Mutations in an antibody Fv modelled against a pirin C-terminal domain-containing protein

The target was a pirin C-terminal domain-containing protein from Gammaproteobacteria, possibly a single domain of it.

Target sequence: MRKTFEFEVKGHNVKITNSWFSGAKLYVNGDLKDTDKTRVARGDVALLATNLGEAGFLQIKPLSTPFTVEMDAYLVVGNNSEHVYSSHKQLNQ

Starting Fv, numbered sequentially along each chain: VH: EVQLQESGPSLVKPSQTLSLTCSVTGDSITSDDWSWIRKFPGNKLEYMGYIDFDGDTEYHPSLKSRISITRDTSKNQYYLQLNSVTTEDTATYYCASDDKMVWGAGTTVTVSS VL: DIVLTQSPATLSVTPGDSVSLSCRASQSVNFFLHWYQQKSHESPRLLIKYATTRESGIPSRFSGSGSGTDFTLSINSVETEDFGMYFCQQTFLFPYTFGGGTKLEIK

Folding the sequences together gives this model.
Amino acid sequence: MRKTFEFEVKGHNVKITNSWFSGAKLYVNGDLKDTDKTRVARGDVALLATNLGEAGFLQIKPLSTPFTVEMDAYLVVGNNSEHVYSSHKQLNQ
Amino acid sequence: EVQLQESGPSLVKPSQTLSLTCSVTGDSITSDDWSWIRKFPGNKLEYMGYIDFDGDTEYHPSLKSRISITRDTSKNQYYLQLNSVTTEDTATYYCASDDKMVWGAGTTVTVSS
Amino acid sequence: DIVLTQSPATLSVTPGDSVSLSCRASQSVNFFLHWYQQKSHESPRLLIKYATTRESGIPSRFSGSGSGTDFTLSINSVETEDFGMYFCQQTFLFPYTFGGGTKLEIK
Repeated sequence: MRKTFEFEVKGHNVKITNSWFSGAKLYVNGDLKDTDKTRVARGDVALLATNLGEAGFLQIKPLSTPFTVEMDAYLVVGNNSEHVYSSHKQLNQ
Repeated sequence: EVQLQESGPSLVKPSQTLSLTCSVTGDSITSDDWSWIRKFPGNKLEYMGYIDFDGDTEYHPSLKSRISITRDTSKNQYYLQLNSVTTEDTATYYCASDDKMVWGAGTTVTVSS
Repeated sequence: DIVLTQSPATLSVTPGDSVSLSCRASQSVNFFLHWYQQKSHESPRLLIKYATTRESGIPSRFSGSGSGTDFTLSINSVETEDFGMYFCQQTFLFPYTFGGGTKLEIK
């Protein structure tokens, strides 16, 4: 199973690719920033992360099920963590 | 409907480089991860390594010093090079799609003087 | 490396018998365990992926069960076309590995 997730945060284009065979990759503005080969993720650990400079620290929390993989992204600035993307939850509450 | 076909020499001398080609039809090689797997006499299978959709590779640790997997996206082909072969490298070599889990027909390579 | 141990090495049966093939992993592979069939002079054919999911076009007499370390491929009412080699493969931890195989043969 292979899935691609794309979003924008603070003017940065973020792409995450996941393959159940070769793992996950995090790209920012087309540049590979991180990789992770964890096979089963519970949604509570940032398995991919990168620094976006003044915009903050981007954290990706993958969630695996037997049928799919989902991604949640958080932007951390100081003591604040903002949920900026979800592939499976609605964020504009 | 993805199909894979191995090609290359059936006989290679010890100390030489084994070079194989996998030709892929019915799908683009940029849409999957692609592996080489070999079956030794006696039915033991070894996963040798893969090239992913970005062209990054991962190799079996026992082969890491002498294996190379590359691709040519314009030809829809990927390749195995195995340096410094010995008779212990005699096997049937398969190419395979990792996400679709489809294998080629296999090609038997004998390493002998 | 994760070792996959298949048993029995050879299973002799009559067409119509129901059989179970075992694959045991040296450490957990979660659900990342796959079953292949290989007949003489043919490429491996995927039967079951991710422990329990039957591949499209595979007859319903084939089923997979288990998770973690203990896995079973079941064939309900073996047909003459089913004789051949059966391999399990794990894709949980690189290097990915295969079991030693079970030969299913006519009695």

All structures and binding effects described here were computed, and none was measured.

Variant 1, VH p.Phe53Pro, was predicted to stabilize the complex greatly. In CDR-H2, phenylalanine had packed against target Arg2 and Thr17, whereas proline kept only Arg2. Nearby, VH Asp54 gained packing on target Tyr27, and VH Asp99 formed a salt bridge with Arg2, although VL Tyr96 lost its hydrogen bond to target Arg39. The compact, rigid proline may have shaped the loop and let neighboring acidic residues settle against the target. This variant became the working design.

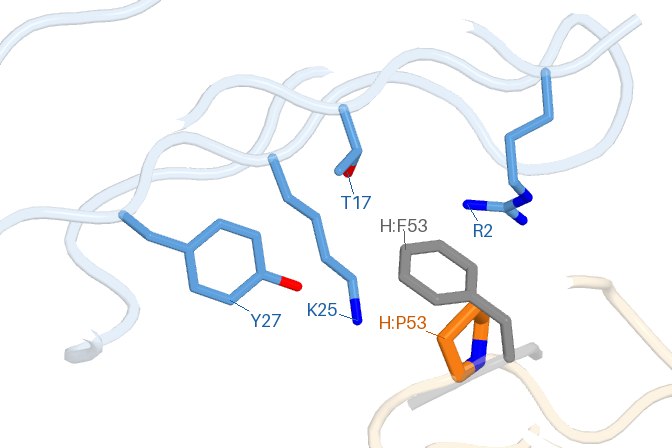
VH p.Phe53Pro with target Arg2, Thr17, Lys25 and Tyr27, showing the old side chain in gray, the new one in orange and target residues in blue. Dashes in these pictures mark polar contacts in a single prediction; the text goes by what most predictions agree on, which may be fewer bonds.

With variant 2, VL p.Asn30Arg, the modelled interaction got much weaker. Asn30 in CDR-L1 had rested against target Val40, but the variant could not be placed reliably, so its contacts were unknown. A long cationic side chain may have been ill suited to a nonpolar spot next to target Arg39. The mutation was dropped.

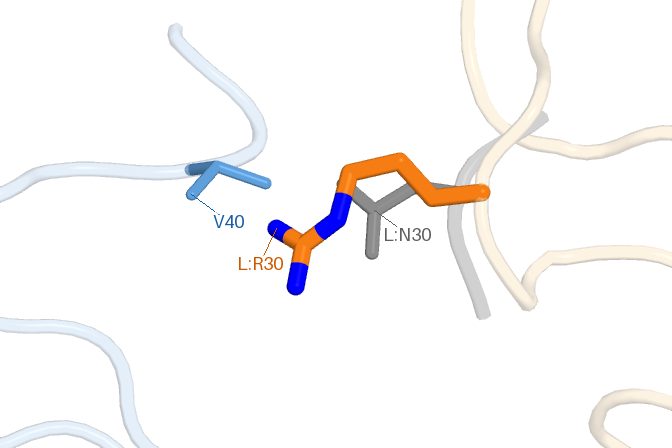
VL p.Asn30Arg beside target Val40.

Variant 3 combined VH p.Asp98Met and p.Asp99Gln with VL p.Leu93Asp and p.Tyr96Gln, and was strongly disfavored by the calculation. VH Asp98 and VL Tyr96 had both packed on target Phe21, VH Asp99 had paired with target Arg2, and VL Leu93 had made no lasting contact. No dependable binding mode emerged. Removing a charge partner and an aromatic ring together was a plausible cause, but no single mutation could be blamed, and the set was discarded.

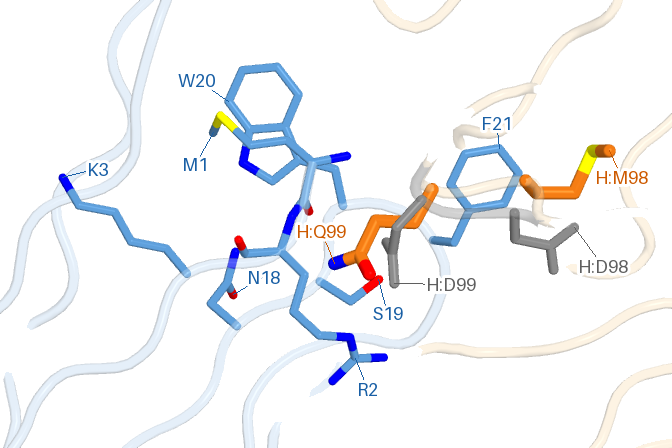
VH p.Asp99Gln and p.Asp98Met laid onto the earlier design's pose, near target Met1, Arg2, Ser19, Trp20 and Phe21.

Variant 4, VL p.Phe92Glu, was predicted to be highly deleterious. Phe92 in CDR-L3 had packed along target Arg39 and hydrogen-bonded to it through the main chain. Glutamate might have offered a salt bridge, yet the model found no convincing placement. This suggested that a broad surface against the arginine mattered more here than an opposite charge. Phe92 was retained.

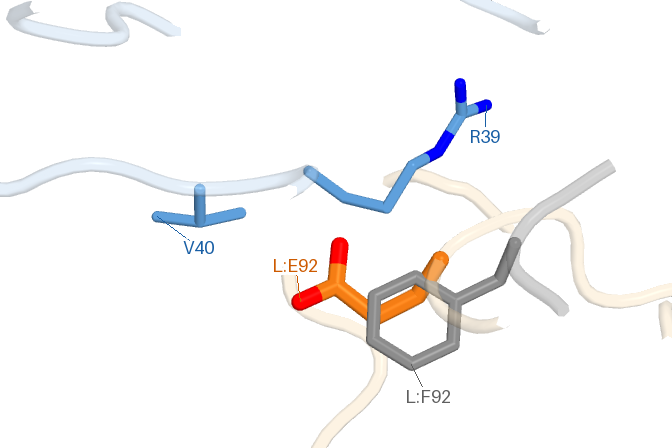
VL p.Phe92Glu with target Arg39 and Val40.

In variant 5, VH p.Asp33Ala and p.Asp99Leu accompanied VL p.Tyr50Trp and p.Tyr96Phe, and the modelled interface deteriorated sharply. Both aspartates had formed salt bridges with target Arg2 and hydrogen bonds to Ser19, with Asp33 also reaching Ser22. VL Tyr50 had contacted target Met1 and Trp20, and VL Tyr96 target Phe21. The new arrangement remained unresolved. Nonpolar replacements for the aspartates probably left Arg2 uncompensated, though the effects could not be separated. The working design was unchanged.

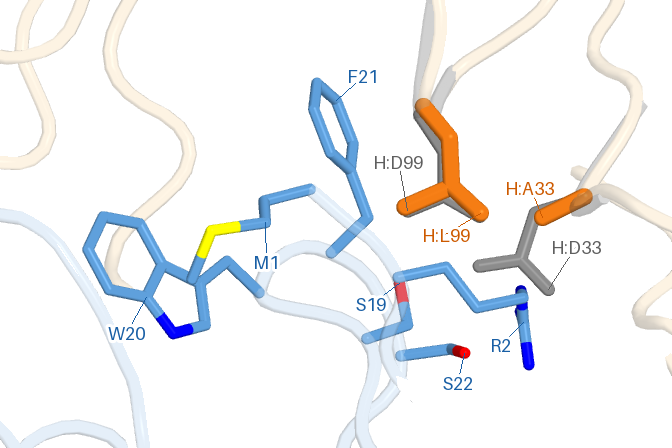
VH p.Asp99Leu and p.Asp33Ala laid onto the earlier design's pose, near target Met1, Arg2, Ser19, Phe21 and Ser22.

Variant 6, VH p.Asp98Asn, was predicted to be beneficial. This CDR-H3 residue packed on target Phe21 both before and after, while VH Asp33 lost its hydrogen bond to target Ser19, so the contacts did not explain the gain. A neutral amide of similar shape may have been easier to bury beside an aromatic ring than a carboxylate. The mutation joined the working design.

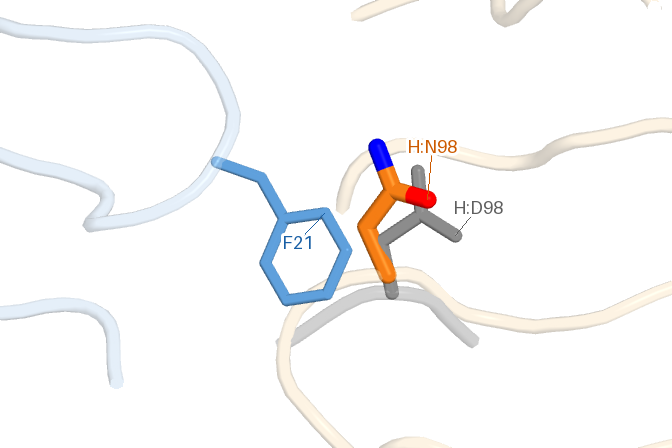
VH p.Asp98Asn next to target Phe21.

Variant 7, VH p.Asp99Glu, was predicted to destabilize the complex. The longer side chain still packed on target Met1 and Arg2, but exchanged the Arg2 salt bridge and Ser19 hydrogen bond for hydrogen bonds to the Met1 and Arg2 backbone. VH Asp33 regained its bond to Ser19, and VL Tyr96 its bond to target Arg39. In this background the exchange appeared to cost more than it returned, and Asp99 stayed.

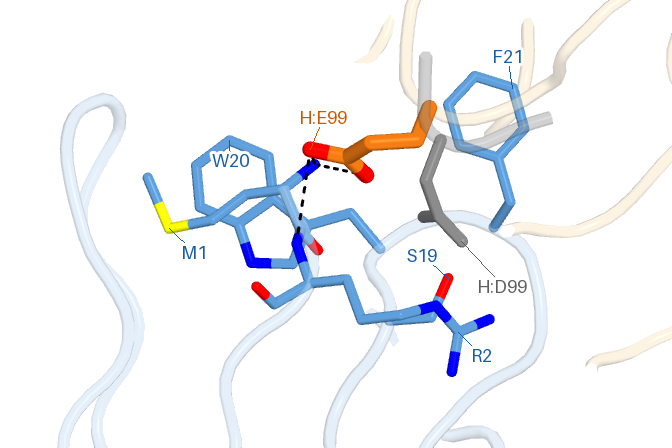
VH p.Asp99Glu with target Met1, Arg2, Ser19, Trp20 and Phe21.

Variant 8, VL p.Leu93Asn, was predicted to be neutral. Neither residue made persistent contact with the target, consistent with this CDR-L3 side chain lying outside the interface. The working design kept leucine.

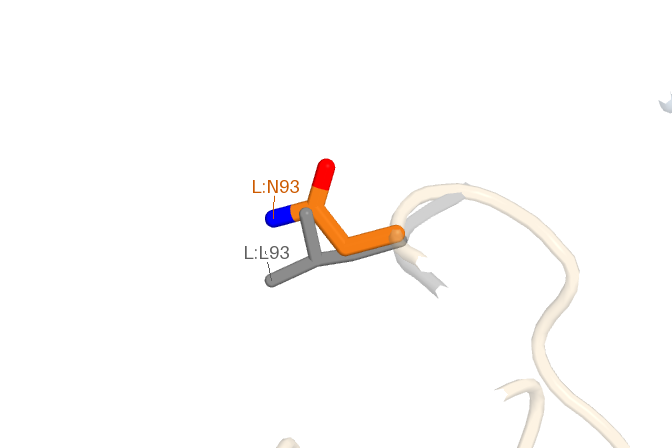
VL p.Leu93Asn, with no target residue close enough to be drawn.

Variant 9 carried VH p.Ser31Arg and VL p.Asn30Ala, p.Phe92Val and p.Tyr96Val, and its modelled interaction was far weaker. VH Ser31 had only grazed target Arg2, while the three VL residues had covered target Val40, Arg39 and Phe21, respectively. The variant had no trustworthy docked position. Shrinking these side chains and adding a positive charge near Arg2 could each have contributed. None of the mutations was kept.

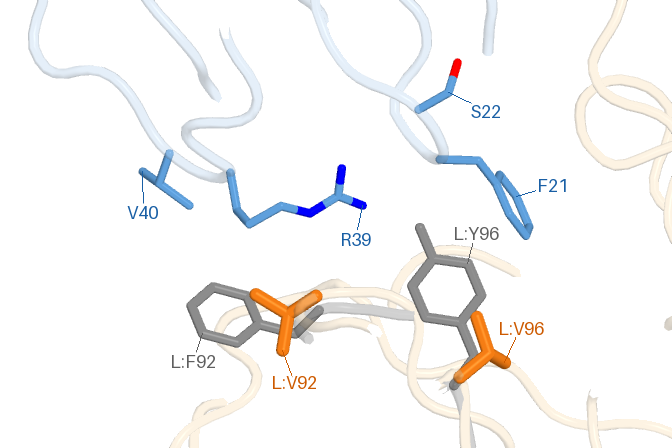
VL p.Tyr96Val and p.Phe92Val laid onto the earlier design's pose, with target Phe21, Ser22, Arg39 and Val40.

Variant 10 comprised VH p.Asp99Glu and VL p.Asn30Tyr, p.Thr53Gln and p.Tyr96Phe, and the modelled interface improved. VH Glu99 again traded the salt bridge for bonds to the backbone of target Met1 and Arg2, but now also kept the Ser19 hydrogen bond and packed on Phe21. VL Tyr30 took over the packing on target Val40, and VL Gln53 brushed target Pro66 and Phe67, where threonine had made no steady contact. VL Phe96 still packed on Phe21 but, lacking the hydroxyl, no longer bonded to its backbone. Elsewhere, VH Asp33 regained Ser19, VH Asp54 packed on target Lys25, and VL Phe92 lost its main-chain bond to target Arg39. Because Glu99 alone had been disfavored, the gain presumably depended on the VL mutations, individually or in combination with it. All four entered the working design.

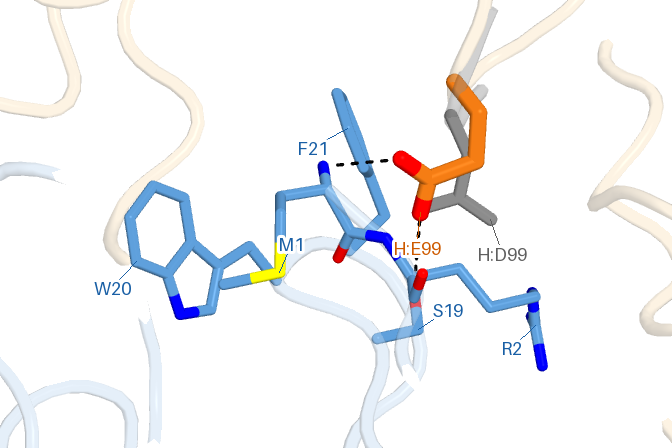
VH p.Asp99Glu with target Met1, Arg2, Ser19, Trp20 and Phe21.

Variant 11, VL p.Tyr50Lys, was disfavored by the calculation. Tyr50 in CDR-L2 had packed on target Trp20 and hydrogen-bonded to the Met1 backbone. Lysine gave up both and bonded instead to the backbone of target Pro66, as did VL Gln53. VH Glu99 gained a salt bridge with target Arg2, and VL Phe92 recovered its bond to Arg39, but these polar gains apparently did not make up for the tyrosine, which was retained.

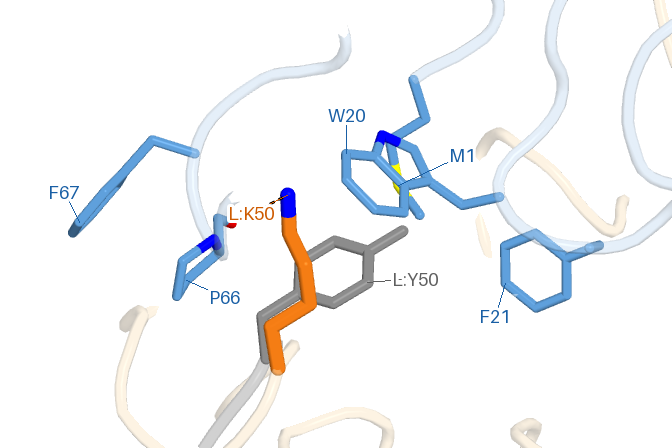
VL p.Tyr50Lys with target Met1, Trp20, Phe21, Pro66 and Phe67.

Variant 12, VL p.Tyr50Arg, was also predicted to be deleterious. Arginine packed on target Met1 and Trp20 and, along with VL Gln53, bonded to the Pro66 backbone. However, the hydrogen bonds from this position and from VH Glu99 to the Met1 backbone disappeared. Contact with Trp20 was therefore not sufficient, and the two substitutions together suggested that a neutral ring able to bond to Met1 suited this site better than a flexible cation. Tyr50 remained.

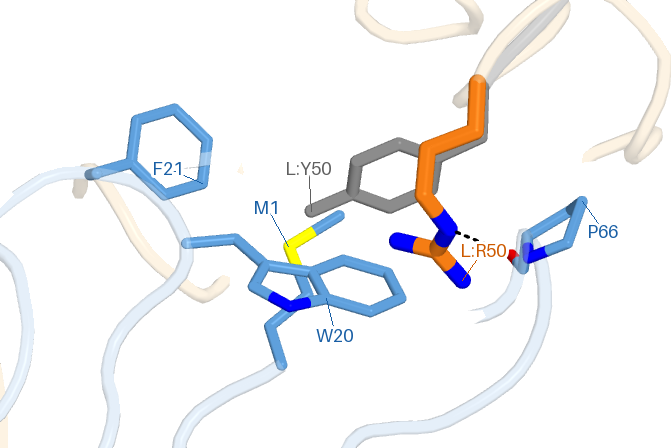
VL p.Tyr50Arg with target Met1, Trp20, Phe21 and Pro66.

Variant 13, VH p.Asp54Gln, was predicted to destabilize the complex substantially. Asp54 in CDR-H2 had formed a salt bridge with target Lys25 and a hydrogen bond to Tyr27. Glutamine still packed on and hydrogen-bonded to Lys25, but lost both the charge pairing and the Tyr27 bond, and VH Asp33 lost its bond to target Ser19. A short carboxylate seemed well suited to serving both target residues at once, and the mutation was rejected.

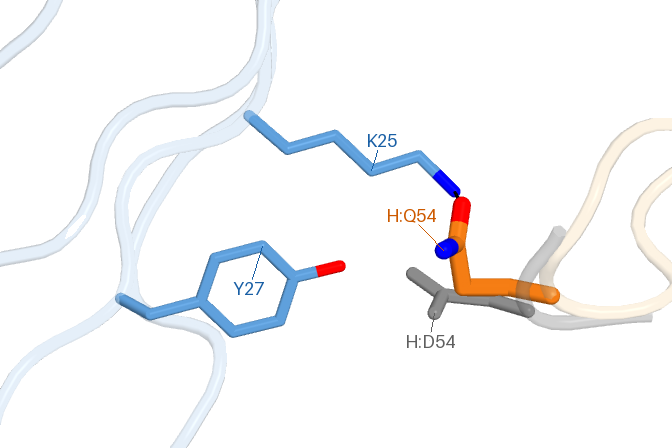
VH p.Asp54Gln with target Lys25 and Tyr27.

For variant 14, VH p.Asn98Gly, the modelled interface deteriorated markedly. Asparagine had packed on target Phe21, which glycine scarcely reached, and VH Met101 lost that contact too. VH Asp33 and VH Tyr50 gained packing on the ring, and VL Phe92 regained its bond to target Arg39. Removing the side chain may nevertheless have left a gap and loosened CDR-H3. The working design kept Asn98.

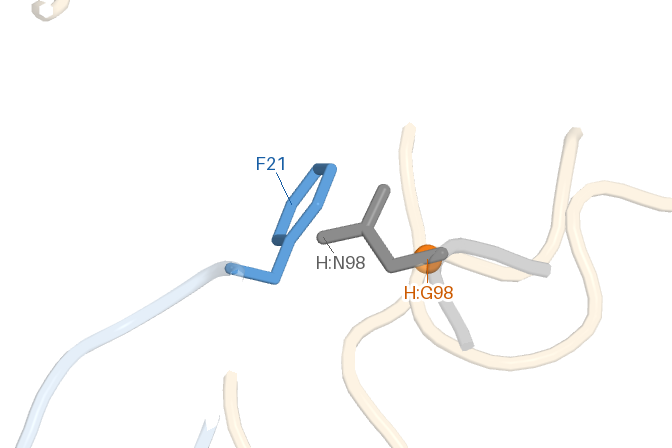
VH p.Asn98Gly next to target Phe21.

With variant 15, VL p.Phe31Trp, the modelled interaction got stronger. Phenylalanine in CDR-L1 had packed on target Trp20, Thr65 and Pro66, and tryptophan preserved these contacts while extending to Val40 and Ser64. VL Phe92 recovered its main-chain bond to target Arg39, whereas VH Asp54 lost its packing on Lys25. The larger indole probably filled this mostly nonpolar patch more completely. The variant became the working design.

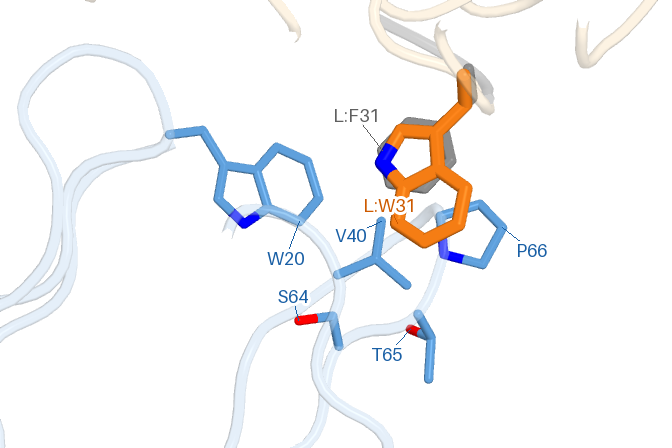
VL p.Phe31Trp with target Trp20, Val40, Ser64, Thr65 and Pro66.

Variant 16 joined VH p.Asp54Glu to VL p.Thr91Met, p.Phe92Tyr and p.Phe96Trp, and was heavily disfavored by the calculation. VH Glu54 kept the salt bridge with target Lys25 but lost the Tyr27 hydrogen bond, while the enlarged VL residues preserved their predecessors' contacts with target Phe21 and Arg39. VH Tyr50 and Glu58 lost their hold on target Lys37, and VH Met101 left Phe21, despite gains by VH Glu99 at Ser19 and Phe21 and by VL Gln53 at Phe67. The added bulk may have shifted the Fv, but the cause could not be assigned to one mutation. The set was not adopted.

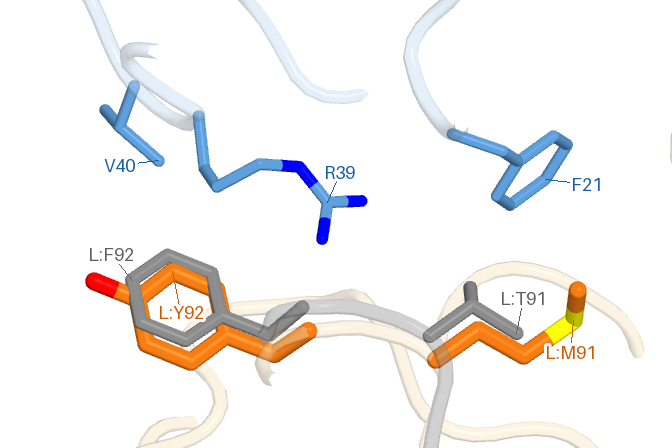
VL p.Thr91Met and p.Phe92Tyr with target Phe21, Arg39 and Val40.

The best design overall was variant 15, which had a confidently modelled interface and was predicted to bind far better than the starting Fv. It carried VH p.Phe53Pro, p.Asp98Asn and p.Asp99Glu, and VL p.Asn30Tyr, p.Phe31Trp, p.Thr53Gln and p.Tyr96Phe.

Final Fv: VH: EVQLQESGPSLVKPSQTLSLTCSVTGDSITSDDWSWIRKFPGNKLEYMGYIDPDGDTEYHPSLKSRISITRDTSKNQYYLQLNSVTTEDTATYYCASNEKMVWGAGTTVTVSS VL: DIVLTQSPATLSVTPGDSVSLSCRASQSVYWFLHWYQQKSHESPRLLIKYATQRESGIPSRFSGSGSGTDFTLSINSVETEDFGMYFCQQTFLFPFTFGGGTKLEIK

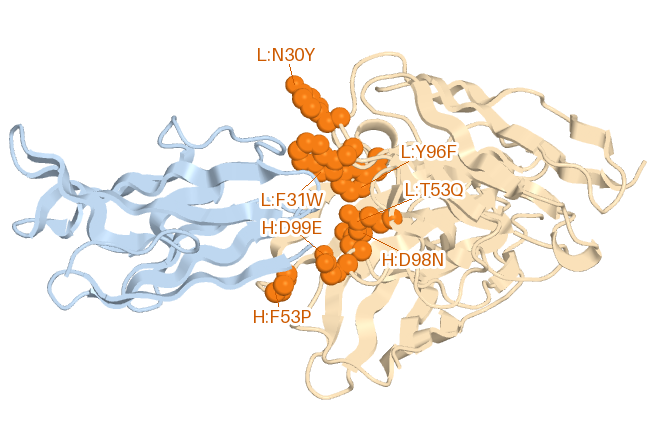
The whole final complex, with the target in pale blue, the binder in pale orange and side chains that differ from the start as orange spheres.

The predictions favored an acidic VH surface against the target's basic residues: Asp33 at target Arg2, Asp52, Asp54 and Asp56 around Lys25, and Glu58 at Lys37. The short aspartate at VH position 54 also reached target Tyr27 and was best left beside a compact Pro53. VH Glu99 held the backbone of target Met1 and Arg2, but was favored only alongside the accompanying VL mutations. Around target Phe21, the calculation preferred close-fitting, uncharged side chains, with VH Asn98 and Met101 and VL Thr91 and Phe96 forming the pocket. The surface spanning target Trp20, Arg39, Val40 and Pro66 was best met by aromatic VL residues, namely Tyr30, Trp31, Phe32, Tyr50 and Phe92. The predictions argued against positive charges at VL positions 30 and 50, glutamate at VL position 92, glutamine at VH position 54 and glycine at VH position 98. They also disfavored the combinations that stripped the acids from target Arg2 or that shrank or enlarged several CDR-L3 contact residues at once.